# Minibinder variants against a Pseudomonas CdiI immunity protein

The target is a CdiI immunity protein domain-containing protein from Pseudomonas, possibly just one domain of it.

Target sequence: MKTDQYANLSRLLGCYFHQDWTEEFSDSNHVFEEIVKCEPLSCLRDSVKEIEHLLSQPMTETDYSEIMTTTLGCYFEPSSEHTHYSDWLSKMAIYFTSQQ

Starting minibinder, 93 residues: SERAVRRIQSVLRRATRALREAGSPEHERAAEIAAALLDMLDGGASVRDVIRVHNEPDVRAFLERVAEESNLEIPNLYWTLARLLEKERRRLQ

Co-folded model of the target and the binder:
């Protein structure tokens, strides 16, 4: 998979949902709030585009798990919030869009 | 805060290990920098001092280049470090 296509999303996921992210944030919504607070609007816009592209791909949750953890460096575990990667990514995109 | 310093120390420790495992001359030089920053914090230096060293233009540019040329673990650790340091920089202002 091409990682440059998701470079902005990969940076955000890797640095905000880092290995010890649950020691910094109580849940993923708090992480989304921090991203919006600290990142420029262009970053939010580009992330939404990358999320929409990823969600447009014909992928299973197993495919998402591989891409999110191995390729994009994200330490969020969807089961911890009773969700799936696809639903979680949709929530992120909706929230970022609402803040523009 | 004390928790923020501990997170920075944890990231620096992991980054030093990952850089040394990569083993190239540039990775070893980056590991020396990460280890020096960790030693500063372990020795009681303020996070302000670590931020100042990291933000030296030559240091920052070098570390960014090493991260961009490395496998996924190293760039993730670097960008986490940079974000945590920027968060502390803003809190201290």

The site on the target includes helical residues G14, C15 and Y16, a loop bearing H18, Q19 and D20, and the acidic pair E23 and E24. T70, T71 and G73 form a further patch. The binder meets this surface with helices 1 and 5.

All structures and binding outcomes here come from computation, not measurement. Each round makes one or two swaps in the reference, meaning the best design so far, and is compared with it.

## Helix 5 and positions away from the site

Round 1 swaps R to K at position 83 and L to K at position 84, and the prediction is a setback. In the reference, binder R83 hydrogen-bonds to the target's C15 backbone, lies against C15 and Y16, and forms a salt bridge with E24. Binder L84 only grazes E24. The variant has no reliable placement on the target. Lysine keeps the charge but may be a poor substitute for arginine's flat guanidinium group, although the two swaps cannot be separated.

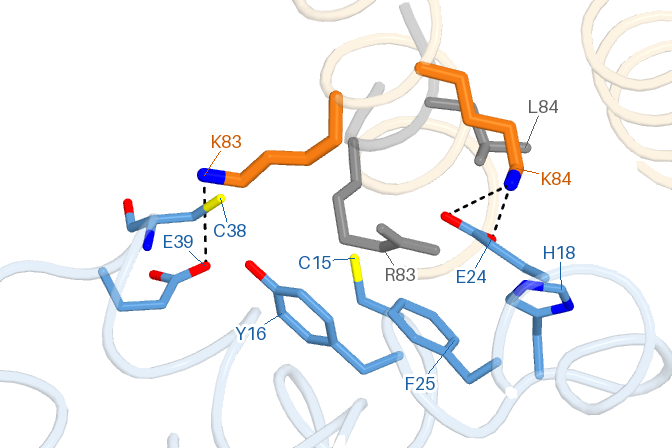
R to K at 83 and L to K at 84, with old side chains gray, new ones orange, and target residues including C15, Y16 and E24 blue. These views use one predicted model apiece and draw its polar contacts as dashes; the text goes by what most predictions agree on, which may be fewer bonds.

Round 2 evaluates D to G at position 39 and L to Q at position 77. This binder is predicted to bind more strongly than the reference. Neither position, in helices 2 and 5 respectively, holds a lasting target contact before or after, so the contacts do not explain the gain. Both swaps carry forward.

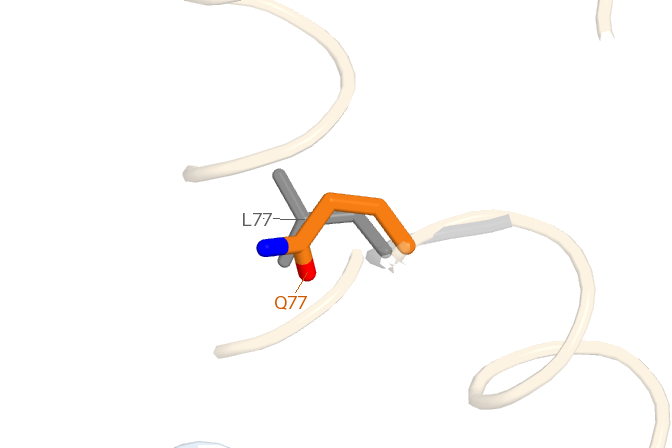
L to Q at 77, with no target residue near enough to draw.

Engineered into the reference in round 3, R to E at position 13 tightens predicted binding. Neither side chain engages the target from this helix 1 position. The charge reversal might ease repulsion among the binder's many nearby arginines, but that is conjecture. E13 joins the reference.

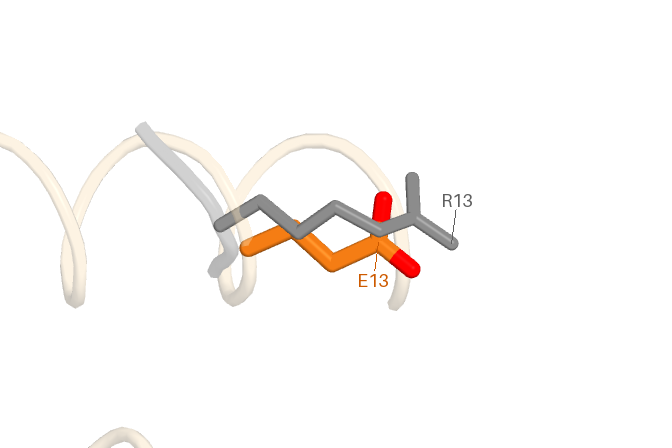
R to E at 13, with no target residue within drawing range.

## Helix 5 and its neighboring loop

The thing to know about round 4, W to R at position 79, is that it weakens the modelled interaction. The tryptophan rests against target R11 and C15. Arginine keeps only the R11 contact and brings a positive charge close to target K2. Losing the broad ring and adding repulsion probably outweigh new contacts from binder S10 to target D20 and binder N76 to target G14. W79 stays.

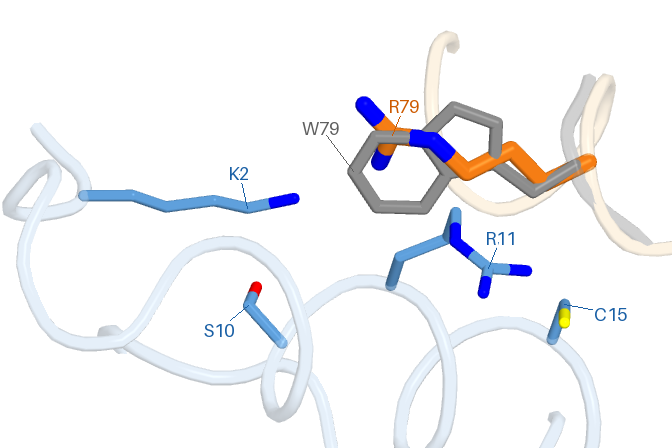
W to R at 79, with target K2, S10, R11 and C15.

After R to I at position 83 in round 5, the binder is expected to show a large loss in affinity. No dependable bound arrangement emerges. Isoleucine offers hydrophobic surface, but its short, branched side chain can supply neither the hydrogen bond to target C15 nor the salt bridge to E24, which plausibly explains the loss.

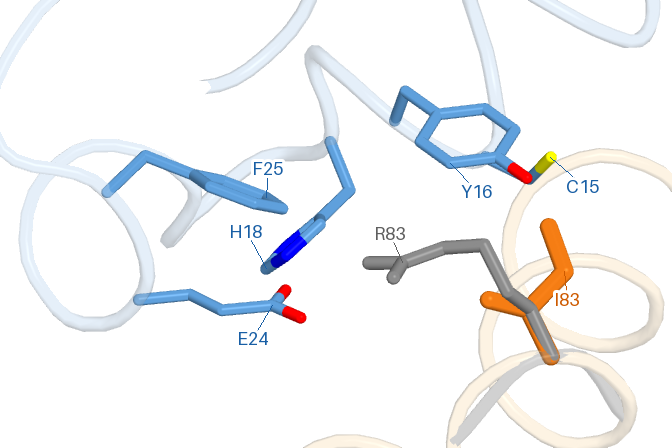
R to I at 83, overlaid on the earlier pose, with target C15, Y16 and E24.

When you put T to R at position 80 into the binder in round 6, predicted affinity falls sharply. Threonine hydrogen-bonds to the target's G14 backbone and nestles against C15 and H18, whereas arginine retains only H18. Binder K87 also trades its salt bridge with target E24 for one with E34, and binder N76 meets target G14. The long side chain appears ill suited to such a close approach to the target backbone.

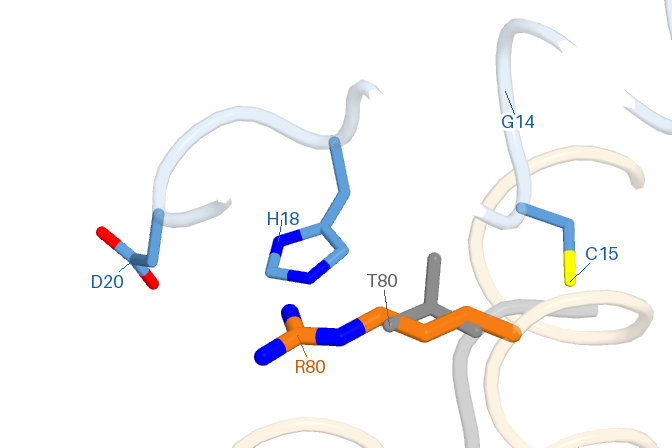
T to R at 80, with target G14, C15, H18 and D20.

Round 7 pairs N to M at position 71 with L to Y at position 72, and the computed result is a major setback. In the binder's loop, position 71 loses a faint contact with target M1. On helix 5, leucine sits against target T71 and G73, while tyrosine reaches only T71. Binder R14 loses its salt bridge to target D20, though binder S10 and Q77 gain hydrogen bonds to D20 and Q19. The binder may be shifting, but neither swap can be singled out.

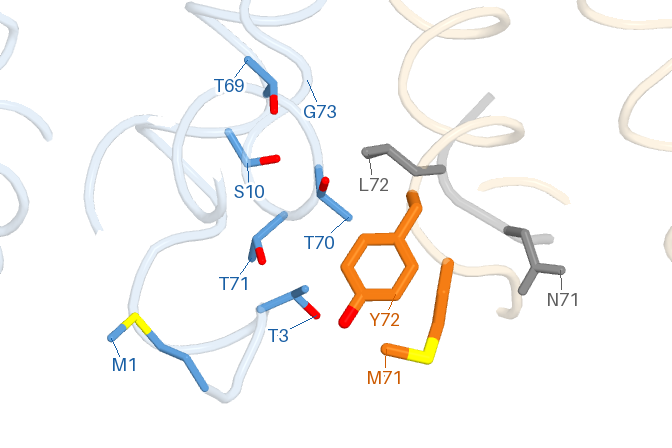
N to M at 71 and L to Y at 72, with target M1, T70, T71 and G73.

Round 8 evaluates N to D at position 76 and R to D at position 83. This binder is predicted to bind far more weakly than the reference. Binder N76 only brushes target G14 and G73, and the variant cannot be placed with confidence. Aspartate at 83 puts a negative charge where arginine pairs with target E24, a likely source of repulsion, though the share of each swap is unknown.

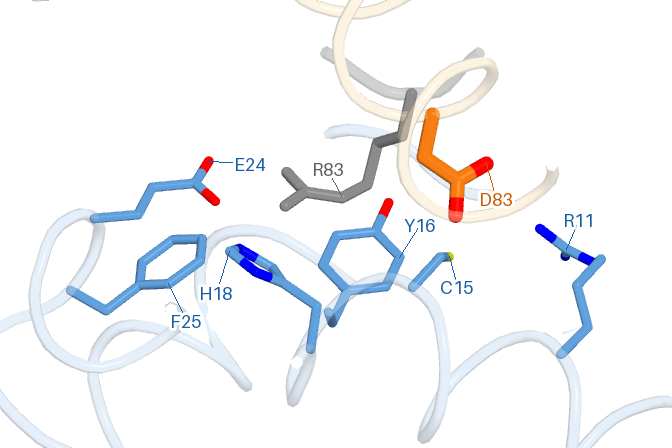
R to D at 83, overlaid on the earlier pose, with target R11, C15, Y16 and E24.

Built into the reference in round 9, R to W at position 83 and R to M at position 90 greatly loosen modelled binding. Again the bound position is uncertain. Tryptophan is large and flat but cannot form a salt bridge with target E24, suggesting that bulk is not enough at 83. Replacing binder R90, which skims target C38, may also contribute.

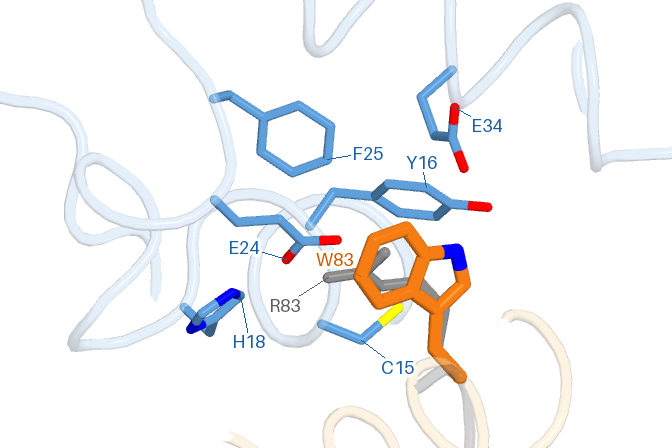
R to W at 83, overlaid on the earlier pose, with target C15, Y16, E24 and E34.

The main point about round 10, R to W at position 90, is that it greatly weakens the predicted interaction. Arginine's light touch on target C38 disappears, and tryptophan finds no stable partner. So small a change in contacts does not explain the drop. Longer-range attraction between arginine and the acidic target is one possibility.

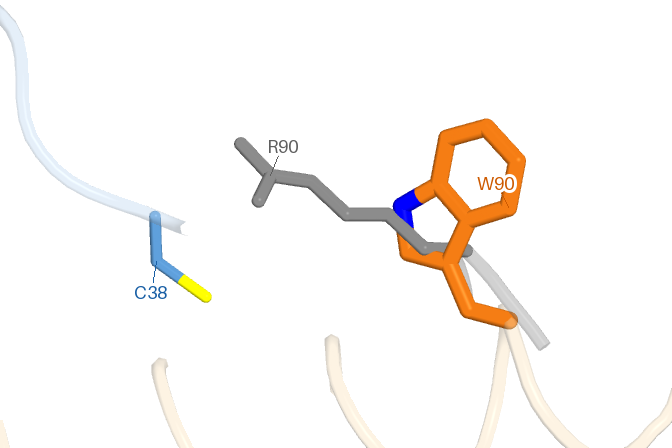
R to W at 90, with target C38.

## Around the target's acidic stretch

After R to Y at position 14 in round 11, the binder shows a large computed loss in affinity. On helix 1, both side chains lie against target Q19, but only arginine forms a salt bridge with D20. New hydrogen bonds from binder S10 to target D20 and binder Q77 to target Q19 do not compensate, which suggests that the charge pair matters.

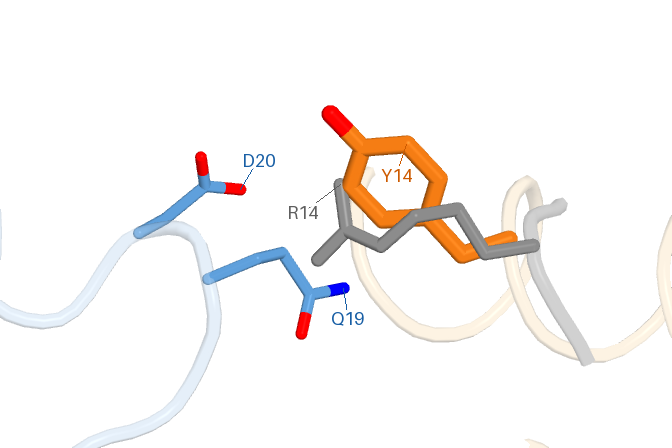
R to Y at 14, with target Q19 and D20.

When you make R to A at position 83 in round 12, expected affinity falls steeply. The variant has no trustworthy docked position. Alanine removes nearly all of the side chain that reaches target C15, Y16 and E24. Since it is too small to crowd anything, the loss points to the value of arginine's own interactions.

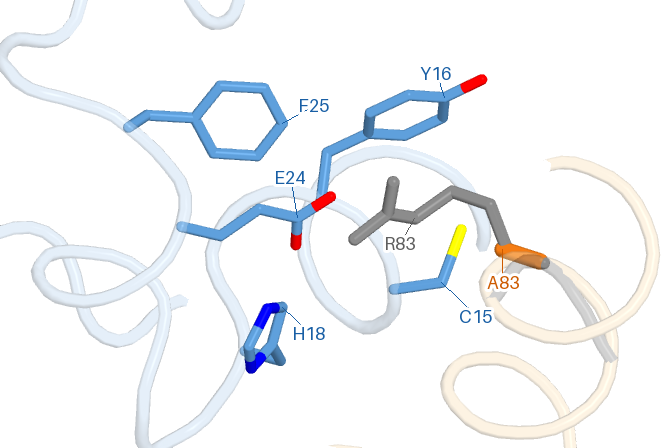
R to A at 83, overlaid on the earlier pose, with target C15, Y16 and E24.

Round 13 swaps R to H at position 7, a predicted setback. From helix 1, arginine hydrogen-bonds to the target's E23 backbone and leans on E24. Histidine hydrogen-bonds to E23 and touches both glutamates, while binder R3 takes over the backbone bond. These contacts look no poorer and leave the decline unexplained.

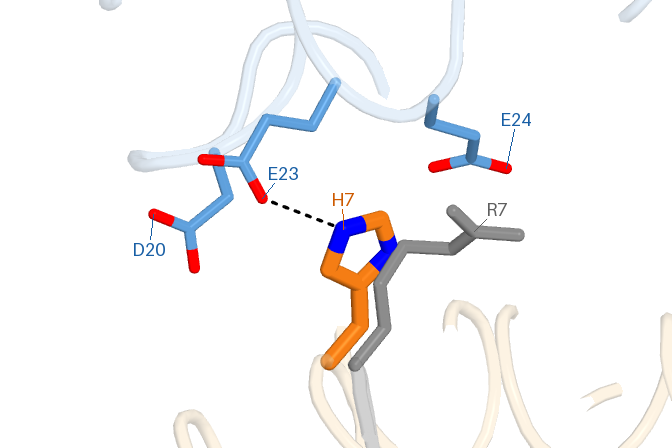
R to H at 7, with target D20, E23 and E24.

Round 14 evaluates R to L at position 7. This binder is predicted to bind far more strongly than the reference. Leucine gives up the hydrogen bond to target E23 but stays against E24, and binder W79 loses its contact with target R11. Given the histidine result, removing the charge seems insufficient by itself. A compact aliphatic group may fit better against the carbon stem of target E24, whose charged tip pairs with binder R83 and K87. L7 carries forward.

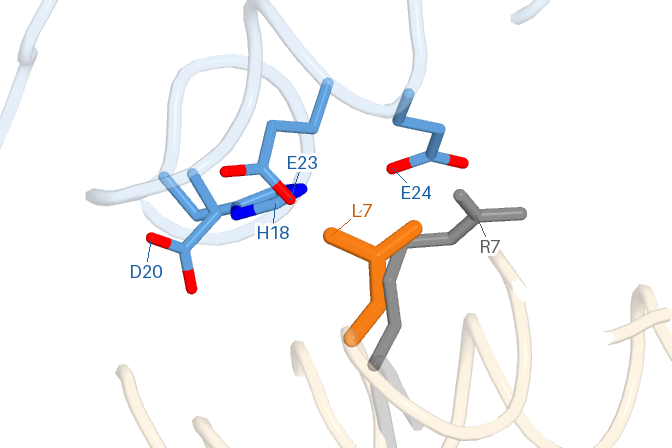
R to L at 7, with target H18, D20, E23 and E24.

## Beside target G14 and C15

Engineered into the new reference in round 15, T to V at position 80 and K to Y at position 87 loosen predicted binding severely. The binder sits differently, with V80 against target G14 and Y87 against target R11. Valine resembles threonine in shape but lacks the hydroxyl that bonds to the G14 backbone, and tyrosine forfeits the salt bridge to target E24. Either loss could be responsible.

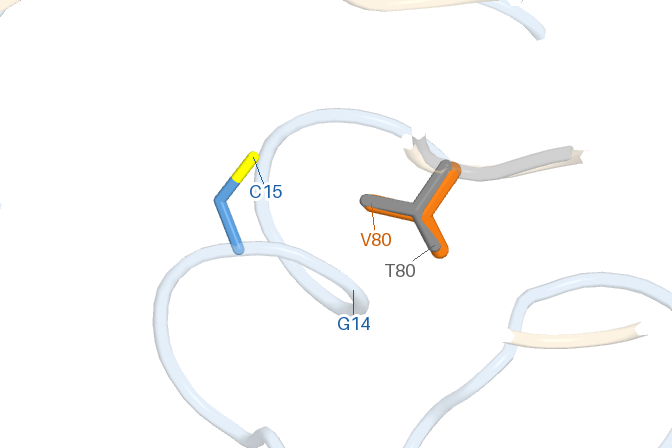
T to V at 80, with the old binder overlaid on the new pose beside target G14 and C15.

The thing to know about round 16, T to S at position 80, is that it weakens the computed interaction. Serine hydrogen-bonds to the backbones of target G14 and C15, and binder S10 gains a bond to target D20. However, threonine's packing against target C15 and H18 is gone. Its methyl group seems to offer something that extra hydrogen bonds do not replace.

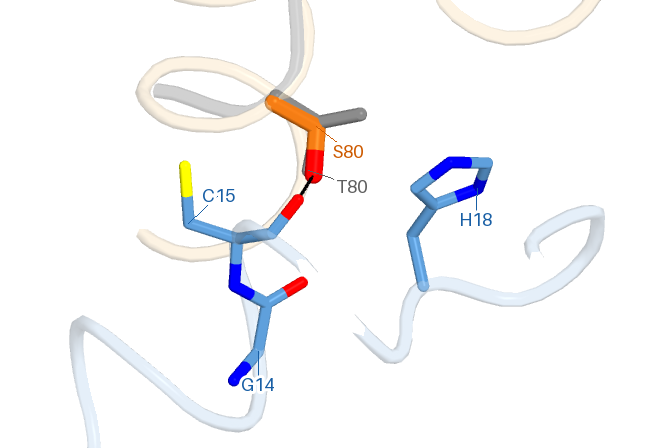
T to S at 80, with target G14, C15 and H18.

## Along helix 1

After R to M at position 6 in round 17, the binder is expected to show roughly the same affinity as the reference. Arginine makes only glancing contact with target E23, and methionine makes none that persists, consistent with a peripheral position. The reference keeps R6.

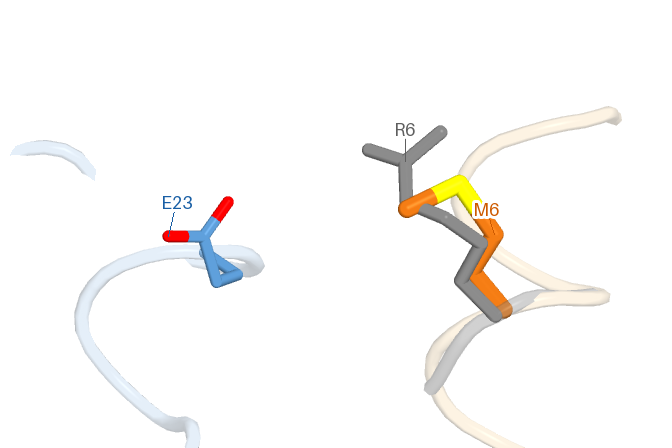
R to M at 6, with target E23.

When you combine R to G at position 14 with L to A at position 84 in round 18, predicted affinity falls a long way. Glycine loses the hydrogen bond and packing with target Q19 and the salt bridge with D20, and may also destabilize helix 1. Target E24 loses its marginal contact with position 84 and its packing with binder L7. Round 11 makes position 14 a likely contributor, but this pair does not isolate it.

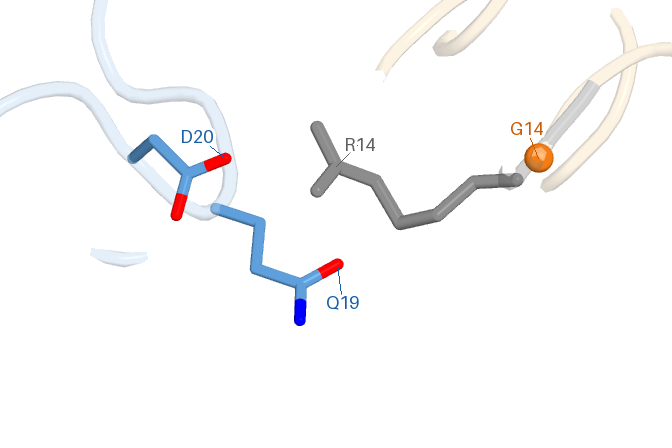
R to G at 14, with target Q19 and D20.

## The whole interface

The best design overall comes from round 14. It carries R to L at position 7, R to E at position 13, D to G at position 39 and L to Q at position 77. Its interface is modelled with confidence, and its predicted binding is far better than that of the start.

Final sequence: SERAVRLIQSVLERATRALREAGSPEHERAAEIAAALLGMLDGGASVRDVIRVHNEPDVRAFLERVAEESNLEIPNQYWTLARLLEKERRRLQ

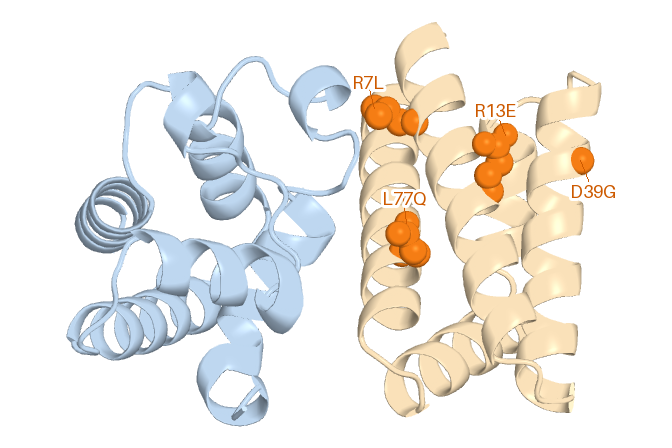
The final complex, with the target pale blue, the binder pale orange, and side chains that differ from the start as orange spheres.

The predictions favor positive charge where it pairs directly with the target's acids: binder R14 with target D20, and binder R83 and K87 with target E24. R83 also combines backbone hydrogen bonding with packing, and every variant that replaces it fares worse. At binder position 80 they favor threonine, which offers a hydroxyl to target G14 and a small packing surface to C15 and H18. At position 7 they favor leucine over arginine or histidine, despite the acidic surroundings.

The predictions argue against a long side chain at binder position 80, arginine at 79 near target K2 and R11, tryptophan at 90, and giving up the arginines at 14 and 83. Extra hydrogen bonds alone are a poor guide, since several variants gain them and still lose predicted affinity.